A nanobody against a peptidase C39-like domain

A glutamate sits in a loop of the target, a peptidase C39-like domain-containing protein from Bacteroidota, between the starting nanobody's CDR1 and CDR3. A target strand runs nearby. All structures and binding outcomes here are computer predictions, not laboratory measurements.

Target: MSEDIKLDFKVELQAGQRMCWAAVAITVSKFYDKESESNQIDLAKDVFGENYDQFYSPESALSIYNNLSSELNRSLTRAEISEELINGRPITACMKHFVGWHLVVIYGISQNKLLIADPLLGEVQCEIDAFTDAYETYYSWTHTYKTKAANE

Starting nanobody: QVQLVESGGGLVQAGGSLRLSCAASGSTLTIYNAGWYRQAPGKERELVAAILNDGITLYADSVKGRFTISRDNAKNTVYLQMNSLKPEDTAVYYCNFLFSKREGGRLDRTHYWGKGTPVTVSS

Co-folded model of the target and the binder:
Amino acid sequence: MSEDIKLDFKVELQAGQRMCWAAVAITVSKFYDKESESNQIDLAKDVFGENYDQFYSPESALSIYNNLSSELNRSLTRAEISEELINGRPITACMKHFVGWHLVVIYGISQNKLLIADPLLGEVQCEIDAFTDAYETYYSWTHTYKTKAANE
Amino acid sequence: QVQLVESGGGLVQAGGSLRLSCAASGSTLTIYNAGWYRQAPGKERELVAAILNDGITLYADSVKGRFTISRDNAKNTVYLQMNSLKPEDTAVYYCNFLFSKREGGRLDRTHYWGKGTPVTVSS
């Protein structure tokens, strides 16, 4: 039987319609720094000012708190997902469809399903193969942002 | 156990029409979202159309205006009406259904694929 892996990751719903990046940046930062008191609205205001409900690149967002390890223009295999999670690293996945993209965090595997922190839906689980090809029916996993603690 | 059955594919001349159907059996839940994908030889599978639980539809630019996705929730069935077919539409067409339920504090999103139905559009 496959080992179950679940990181202590706390999901936040996105504070604005275009702010999945802010939710991910904040929740990844809080995962690595449990004493963080940062929040999405203050972060977005720091980036954009008063008109802050705007899209921002995942690479830039994760770099704000120095949580970006690497960017890959592809999805990960099951073995690659397990390797990150075993080493205590949540994975940010960029999900794409015709009209845009969405950002989610993989924080675990349980019973052949991924555990997903989705800034629109909350905590989600779905099959690994379905996540890669047809998450929510219409998303595909196009880009990966591996994460790290800020001091690495 | 949920099973998806596609029908309605086949051979058609350019400019013709086909209507694909996909029906789910073995589930007491209503389809949450549904979509049609296609895969041509030597190409990656691509999303063609999706219909969401709230009725919103999404279409690939290559089929917009020619294809229409619709659903019948009472029958757990989804349709793809394909008009003005072109040789470039030749592919195996797959349906994908999403069923959703809450398991404690987490959404359980389960996706099913059909086995595919071939469509050939001759020039």
């Amino acid at each position: 039987m496959s080992e179950d892996i679940k990181l202590d990751f706390k999901v936040e719903l996105q504070a604005g319609q275009r702010m999945c990046w802010a939710a991910v940046a904040i929740t990844v930062s809080k995962f690595y720094d449990k004493e963080s008191e940062s929040n999405q609205i203050d972060l977005a205001k720091d980036v954009f000012g008063e008109n802050y409900d705007q899209f921002y690149s995942p690479e830039s967002a994760l770099s704000i708190y120095n949580n970006l390890s690497s960017e890959l223009n592809r999805s990960l295999t099951r073995a690659e997902i397990s390797e990150e999670l075993i080493n205590g690293r949540p994975i940010t996945a960029c999900m794409k469809h015709f009209v845009g993209w969405h950002l989610v965090v993989i924080y675990g595997i349980s019973q052949n399903k991924l555990l997903i922190a989705d800034p629109l839906l909350g905590e989600v689980q779905c099959e690994i193969d379905a996540f890669t090809d047809a998450y929510e029916t219409y998303y595909s996993w196009t880009h990966t942002y591996k994460t790290k603690a800020a001091n690495e | 156990q949920v099973q998806l059955v596609e029908s309605g594919g086949g051979l058609v001349q350019a400019g013709g029409s086909l209507r694909l159907s996909c029906a789910a059996s073995g589930s007491t839940l209503t389809i949450y979202n549904a979509g049609w994908y296609r895969q041509a030889p030597g190409k990656e599978r691509e999303l063609v159309a999706a219909i969401l639980n709230d009725g919103i539809t999404l279409y690939a630019d290559s089929v917009k205006g020619r294809f229409t996705i619709s659903r019948d929730n009472a029958k757990n069935t989804v349709y793809l009406q394909m008009n003005s077919l072109k040789p470039e539409d030749t592919a195996v067409y797959y349906c994908n259904f999403l069923f959703s339920k809450r398991e404690g504090g987490r959404l359980d999103r389960t996706h099913y694929w059909g086995k595919g139905t071939p469509v050939t559009v001759s020039s």

Residues are numbered sequentially, not by an antibody scheme. Mutations are always in the nanobody, and each mutant is compared with the parent, the best design so far.

What does N33H+Y59L do, given that N33 in CDR1 hydrogen-bonds to the backbone of target E136 and rests on T137, while Y59 only grazes target F98? The mutant ranks about the same, and the parent stays. Histidine keeps the T137 contact without the hydrogen bond, suggesting that this bond is dispensable here.

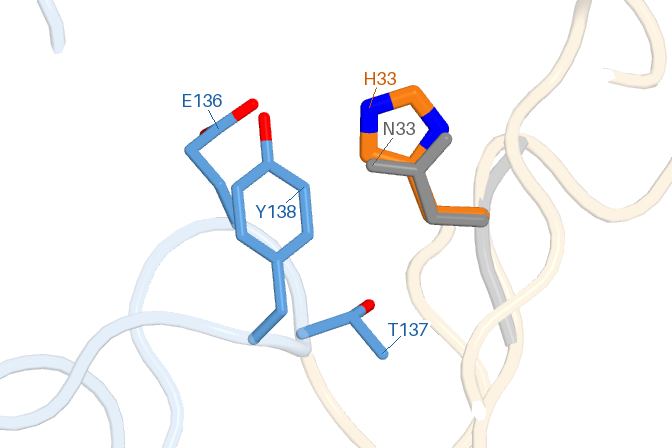
N33H beside target E136, T137 and Y138, with the old side chain gray, the new one orange and the target blue. Dashes in these pictures mark polar contacts in a single prediction; the description keeps to bonds found in a majority of the models.

How does L98V+R106I fare? In CDR3, L98 touches target E136, while R106 salt-bridges to target E123 and hydrogen-bonds to Q125 but lies near the positive K6. The pair ranks better and becomes the parent. V98 just reaches target T137, and I106 lies against E123, V124 and Q125. Removing charge repulsion may help, though either mutation could be responsible.

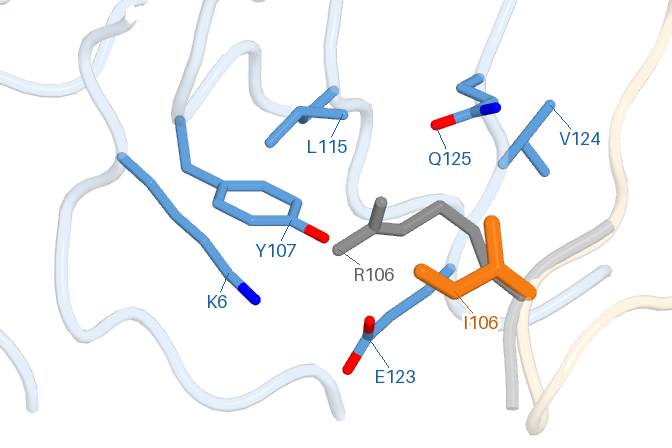
R106I near target K6, E123, V124 and Q125.

What about R109Y+T110K, where R109 salt-bridges to target E136 and T110 hydrogen-bonds to target K113? This ranks worse. Y109 keeps a backbone bond to target Q125 and meets L121, V124, Y135 and E136, but K110 finds no steady partner. The added packing apparently cannot offset the lost polar contacts.

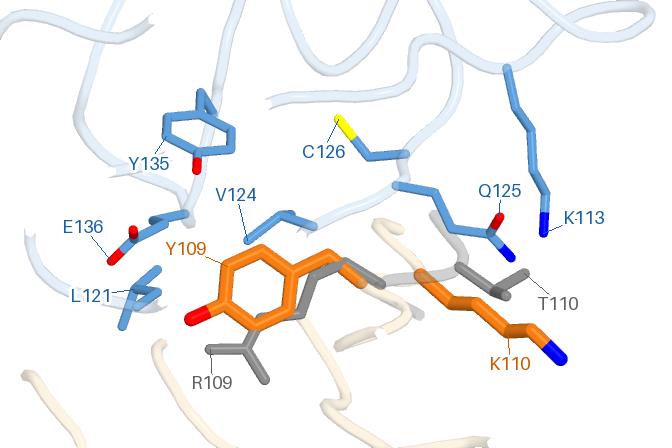
R109Y+T110K among target K113, Q125, Y135 and E136.

How does L52F+L107F compare? L52 in CDR2 rests on target T137 and Y138, and L107 touches target L121 and V124 while pairing its backbone with E123 and Q125. The result is a worse rank. Both rings keep the leucines' partners, so the contacts offer little explanation.

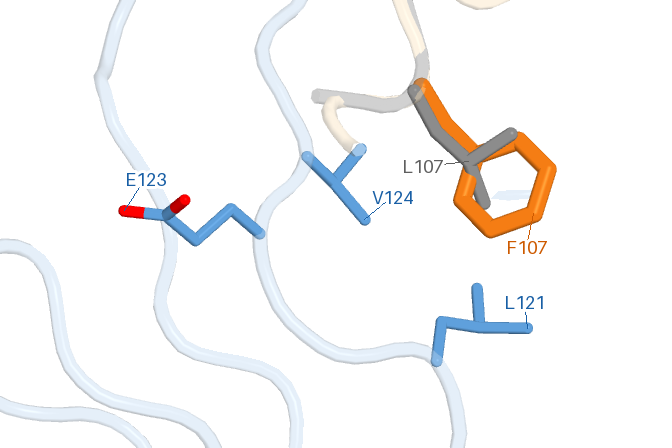
L107F beside target L121, E123 and V124.

What happens with N33R+L107Y, when N33 now hydrogen-bonds to target T137 and L107 lies along the target strand? The mutant ranks far worse. No reliable pose emerges, so crowding by either larger side chain is only a guess.

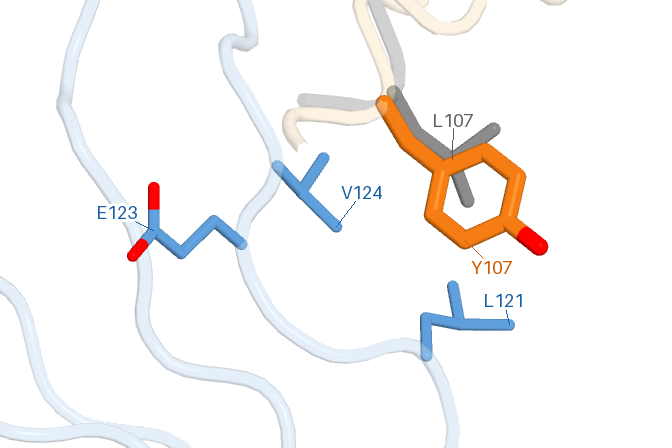
L107Y near target L121, E123 and V124.

Where does V98I+T110N land, with V98 brushing target T137 and T110 bonded to target K113? Its rank is essentially unchanged, and the parent stays. I98 reaches target E136 and T137, and N110 keeps the K113 bond, but N33 trades its T137 contacts for a bond to the E136 backbone. The changes may balance.

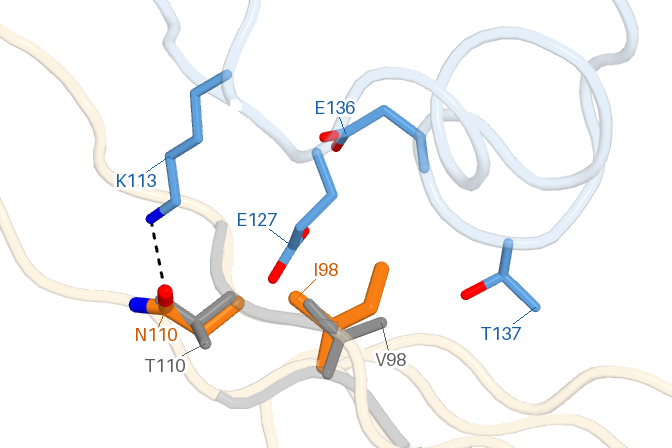
V98I+T110N with target K113, E136 and T137.

What of N33H+I106Y, which replaces the residue bonded to target T137 and the one covering target E123 to Q125? It ranks worse. H33 hydrogen-bonds to target E136 and Y106 to K6, but position 106 leaves V124 and T110 loses target K113. N33H was tolerated earlier, which casts suspicion on the tyrosine.

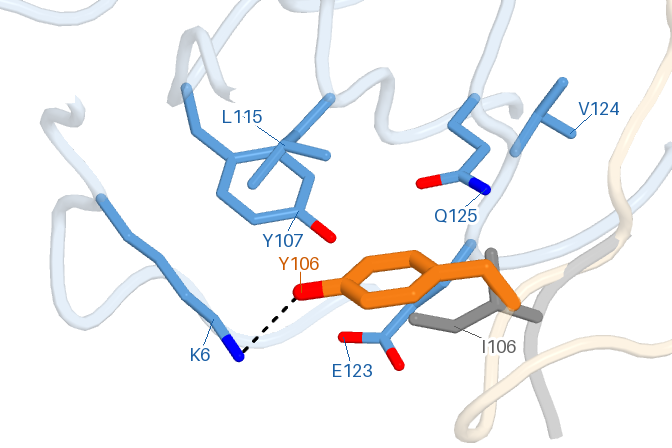
I106Y among target K6, L115, E123 and Q125.

How does N33L+R109N do, given the hydrogen bond from N33 to target T137 and the salt bridge from R109 to E136? It ranks far worse. The model finds no convincing pose, leaving the cause open.

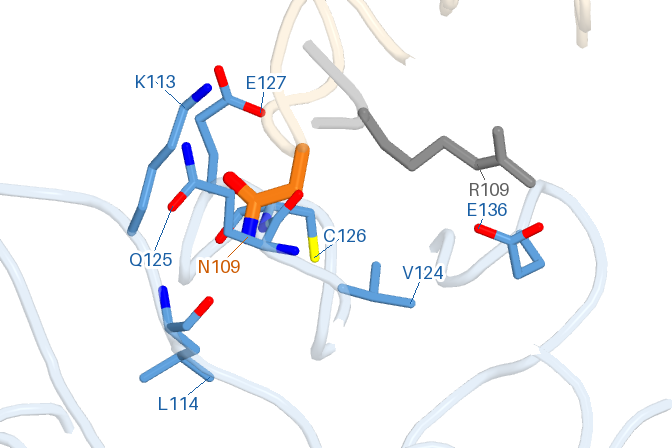
R109N laid onto the parent's pose, near target V124, Q125 and E136.

And N33P+I106T, again replacing the partners of target T137 and of the strand? This pair ranks worse. P33 touches target E136 through Y138 but cannot donate a hydrogen bond, while T106 keeps the strand contacts with less nonpolar surface. Either could matter, as could the lost salt bridge from framework R45 to target D133.

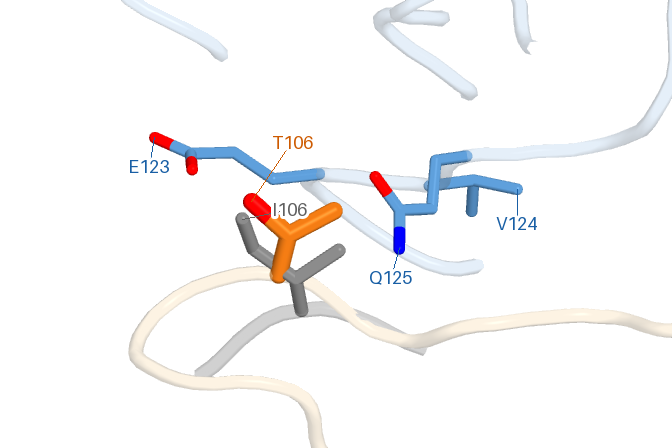
I106T against target E123, V124 and Q125.

What follows from L58F+D108T, where L58 in CDR2 lies against target F98 and Y138, and D108 salt-bridges to target K113 and touches Q125? The mutant ranks worse. F58 loses target F98, and T108 only skims K113 and Q125. Thinner contact at both places may explain it.

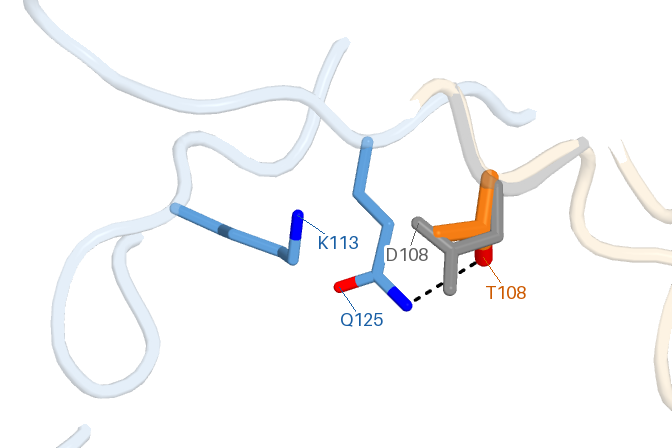
D108T beside target K113 and Q125.

How does G105D+R109G turn out, with G105 scarcely meeting target E123 and R109 holding Q125 and E136? It ranks far worse, with no dependable pose. Aspartate may repel E123, and moving the glycine may unsettle CDR3.

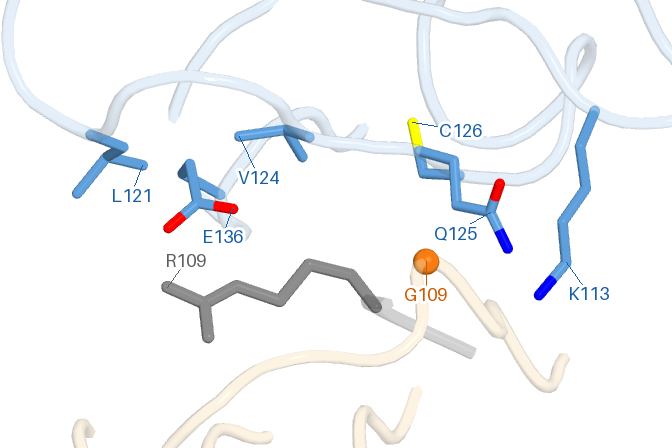
R109G laid onto the parent's pose, near target V124, Q125 and E136.

What does L52Y+G105H bring, given that L52 covers target T137 and Y138 and G105 grazes E123? This too ranks far worse. Y52 adds a hydrogen bond to the target E136 backbone and H105 adds no contact, while framework R45 and W113 lose target D133. The loop may need glycine's flexibility, or the ring at 52 may shift the fit.

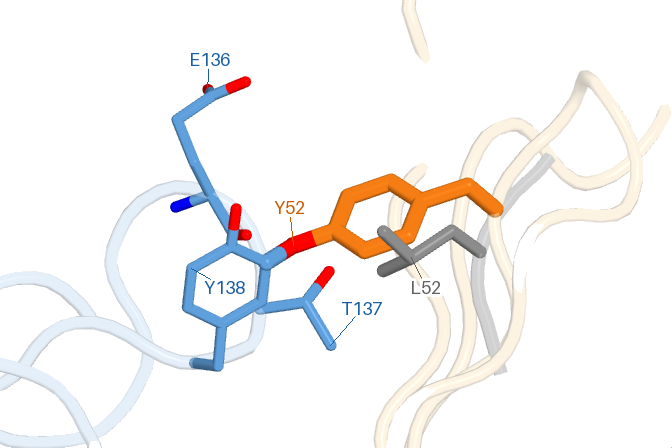
L52Y with target E136, T137 and Y138.

What about L52R+R109A, replacing the leucine on target T137 and Y138 and the arginine paired with E136? The mutant ranks better and is the new parent. R52 rests on target Y138, A109 keeps the backbone bond to Q125, and N33 now hydrogen-bonds to E136. The R109 salt bridge thus seems dispensable. Alanine may preserve the strand pairing without bulk, though R52 could supply the gain.

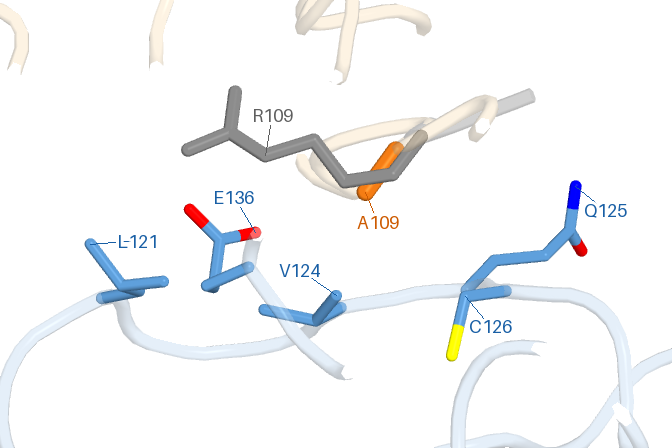
R109A near target V124, Q125 and E136.

How does G105Y+D108V fare, with G105 at the edge of target E123 and D108 paired with K113? It ranks far worse. Y105 hardly engages the target, and V108 has no lasting contact. All three mutants lacking G105 do badly, hinting that the glycine shapes the loop, though each carries another mutation.

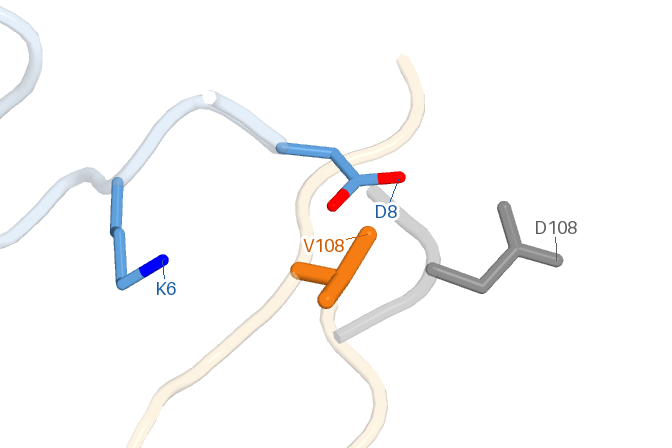
D108V with the parent laid onto the mutant's pose, near target K6 and D8.

What happens with L107R+D108I, where L107 touches target L121 and V124 and D108 salt-bridges to K113? It ranks better and takes over as parent. R107 keeps the packing and backbone bonds and adds a salt bridge to target E136, while I108 settles on Q125. Arginine's long nonpolar stem and charged tip plausibly suit this spot, though the two effects cannot be separated.

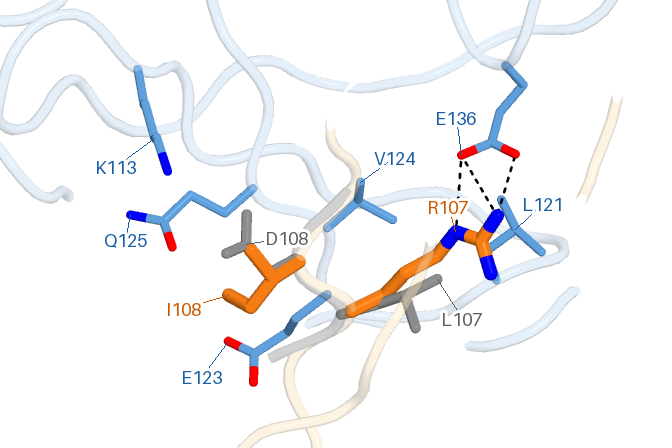
L107R+D108I among target K113, L121, V124, Q125 and E136.

Where does L58M+I106L rank, with L58 against target H97, F98 and Y138 and I106 now touching only E123? It comes out about level, and the parent stays. M58 keeps all three partners, and L106 reaches target V124 and Q125 as I108 loses Q125. Similar nonpolar side chains appear interchangeable here.

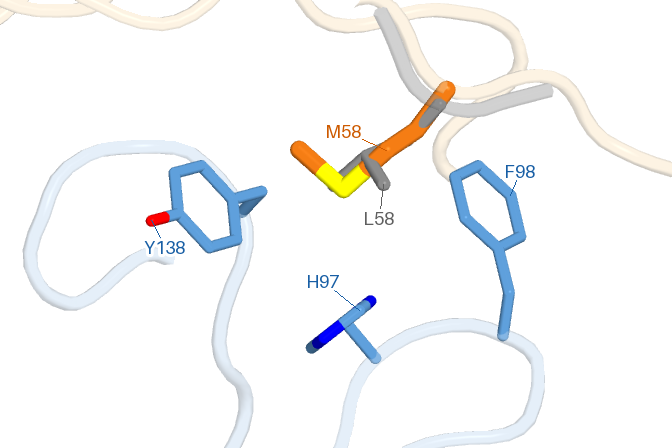
L58M against target H97, F98 and Y138.

The best design carries L52R+L98V+R106I+L107R+D108I+R109A. It ranks far better than the start, with a confidently predicted interface.

Final nanobody: QVQLVESGGGLVQAGGSLRLSCAASGSTLTIYNAGWYRQAPGKERELVAAIRNDGITLYADSVKGRFTISRDNAKNTVYLQMNSLKPEDTAVYYCNFVFSKREGGIRIATHYWGKGTPVTVSS

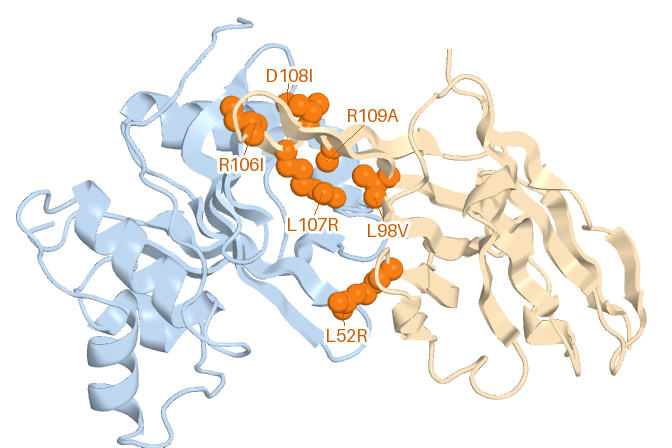
The final complex, with the target pale blue, the nanobody pale orange and the mutated side chains as orange spheres.

For this target, the predictions favor a CDR3 that pairs with the backbone of target E123 and Q125 through positions 107 and 109. The preferred run has glycine at 105, isoleucine or leucine at 106, arginine at 107 reaching target E136, isoleucine at 108 and alanine at 109. Nanobody N33, Y37, N96 and H111 hydrogen-bond to the target loop from A134 to T137. Nanobody L47 and a leucine or methionine at 58 cover target F98 and Y138, with R52 also on Y138.

The predictions disfavor aromatic rings at nanobody positions 52, 58, 106, 107 and 109, replacing G105, and arginine, leucine or proline at 33. Because mutations come in pairs, each single-position preference remains an inference.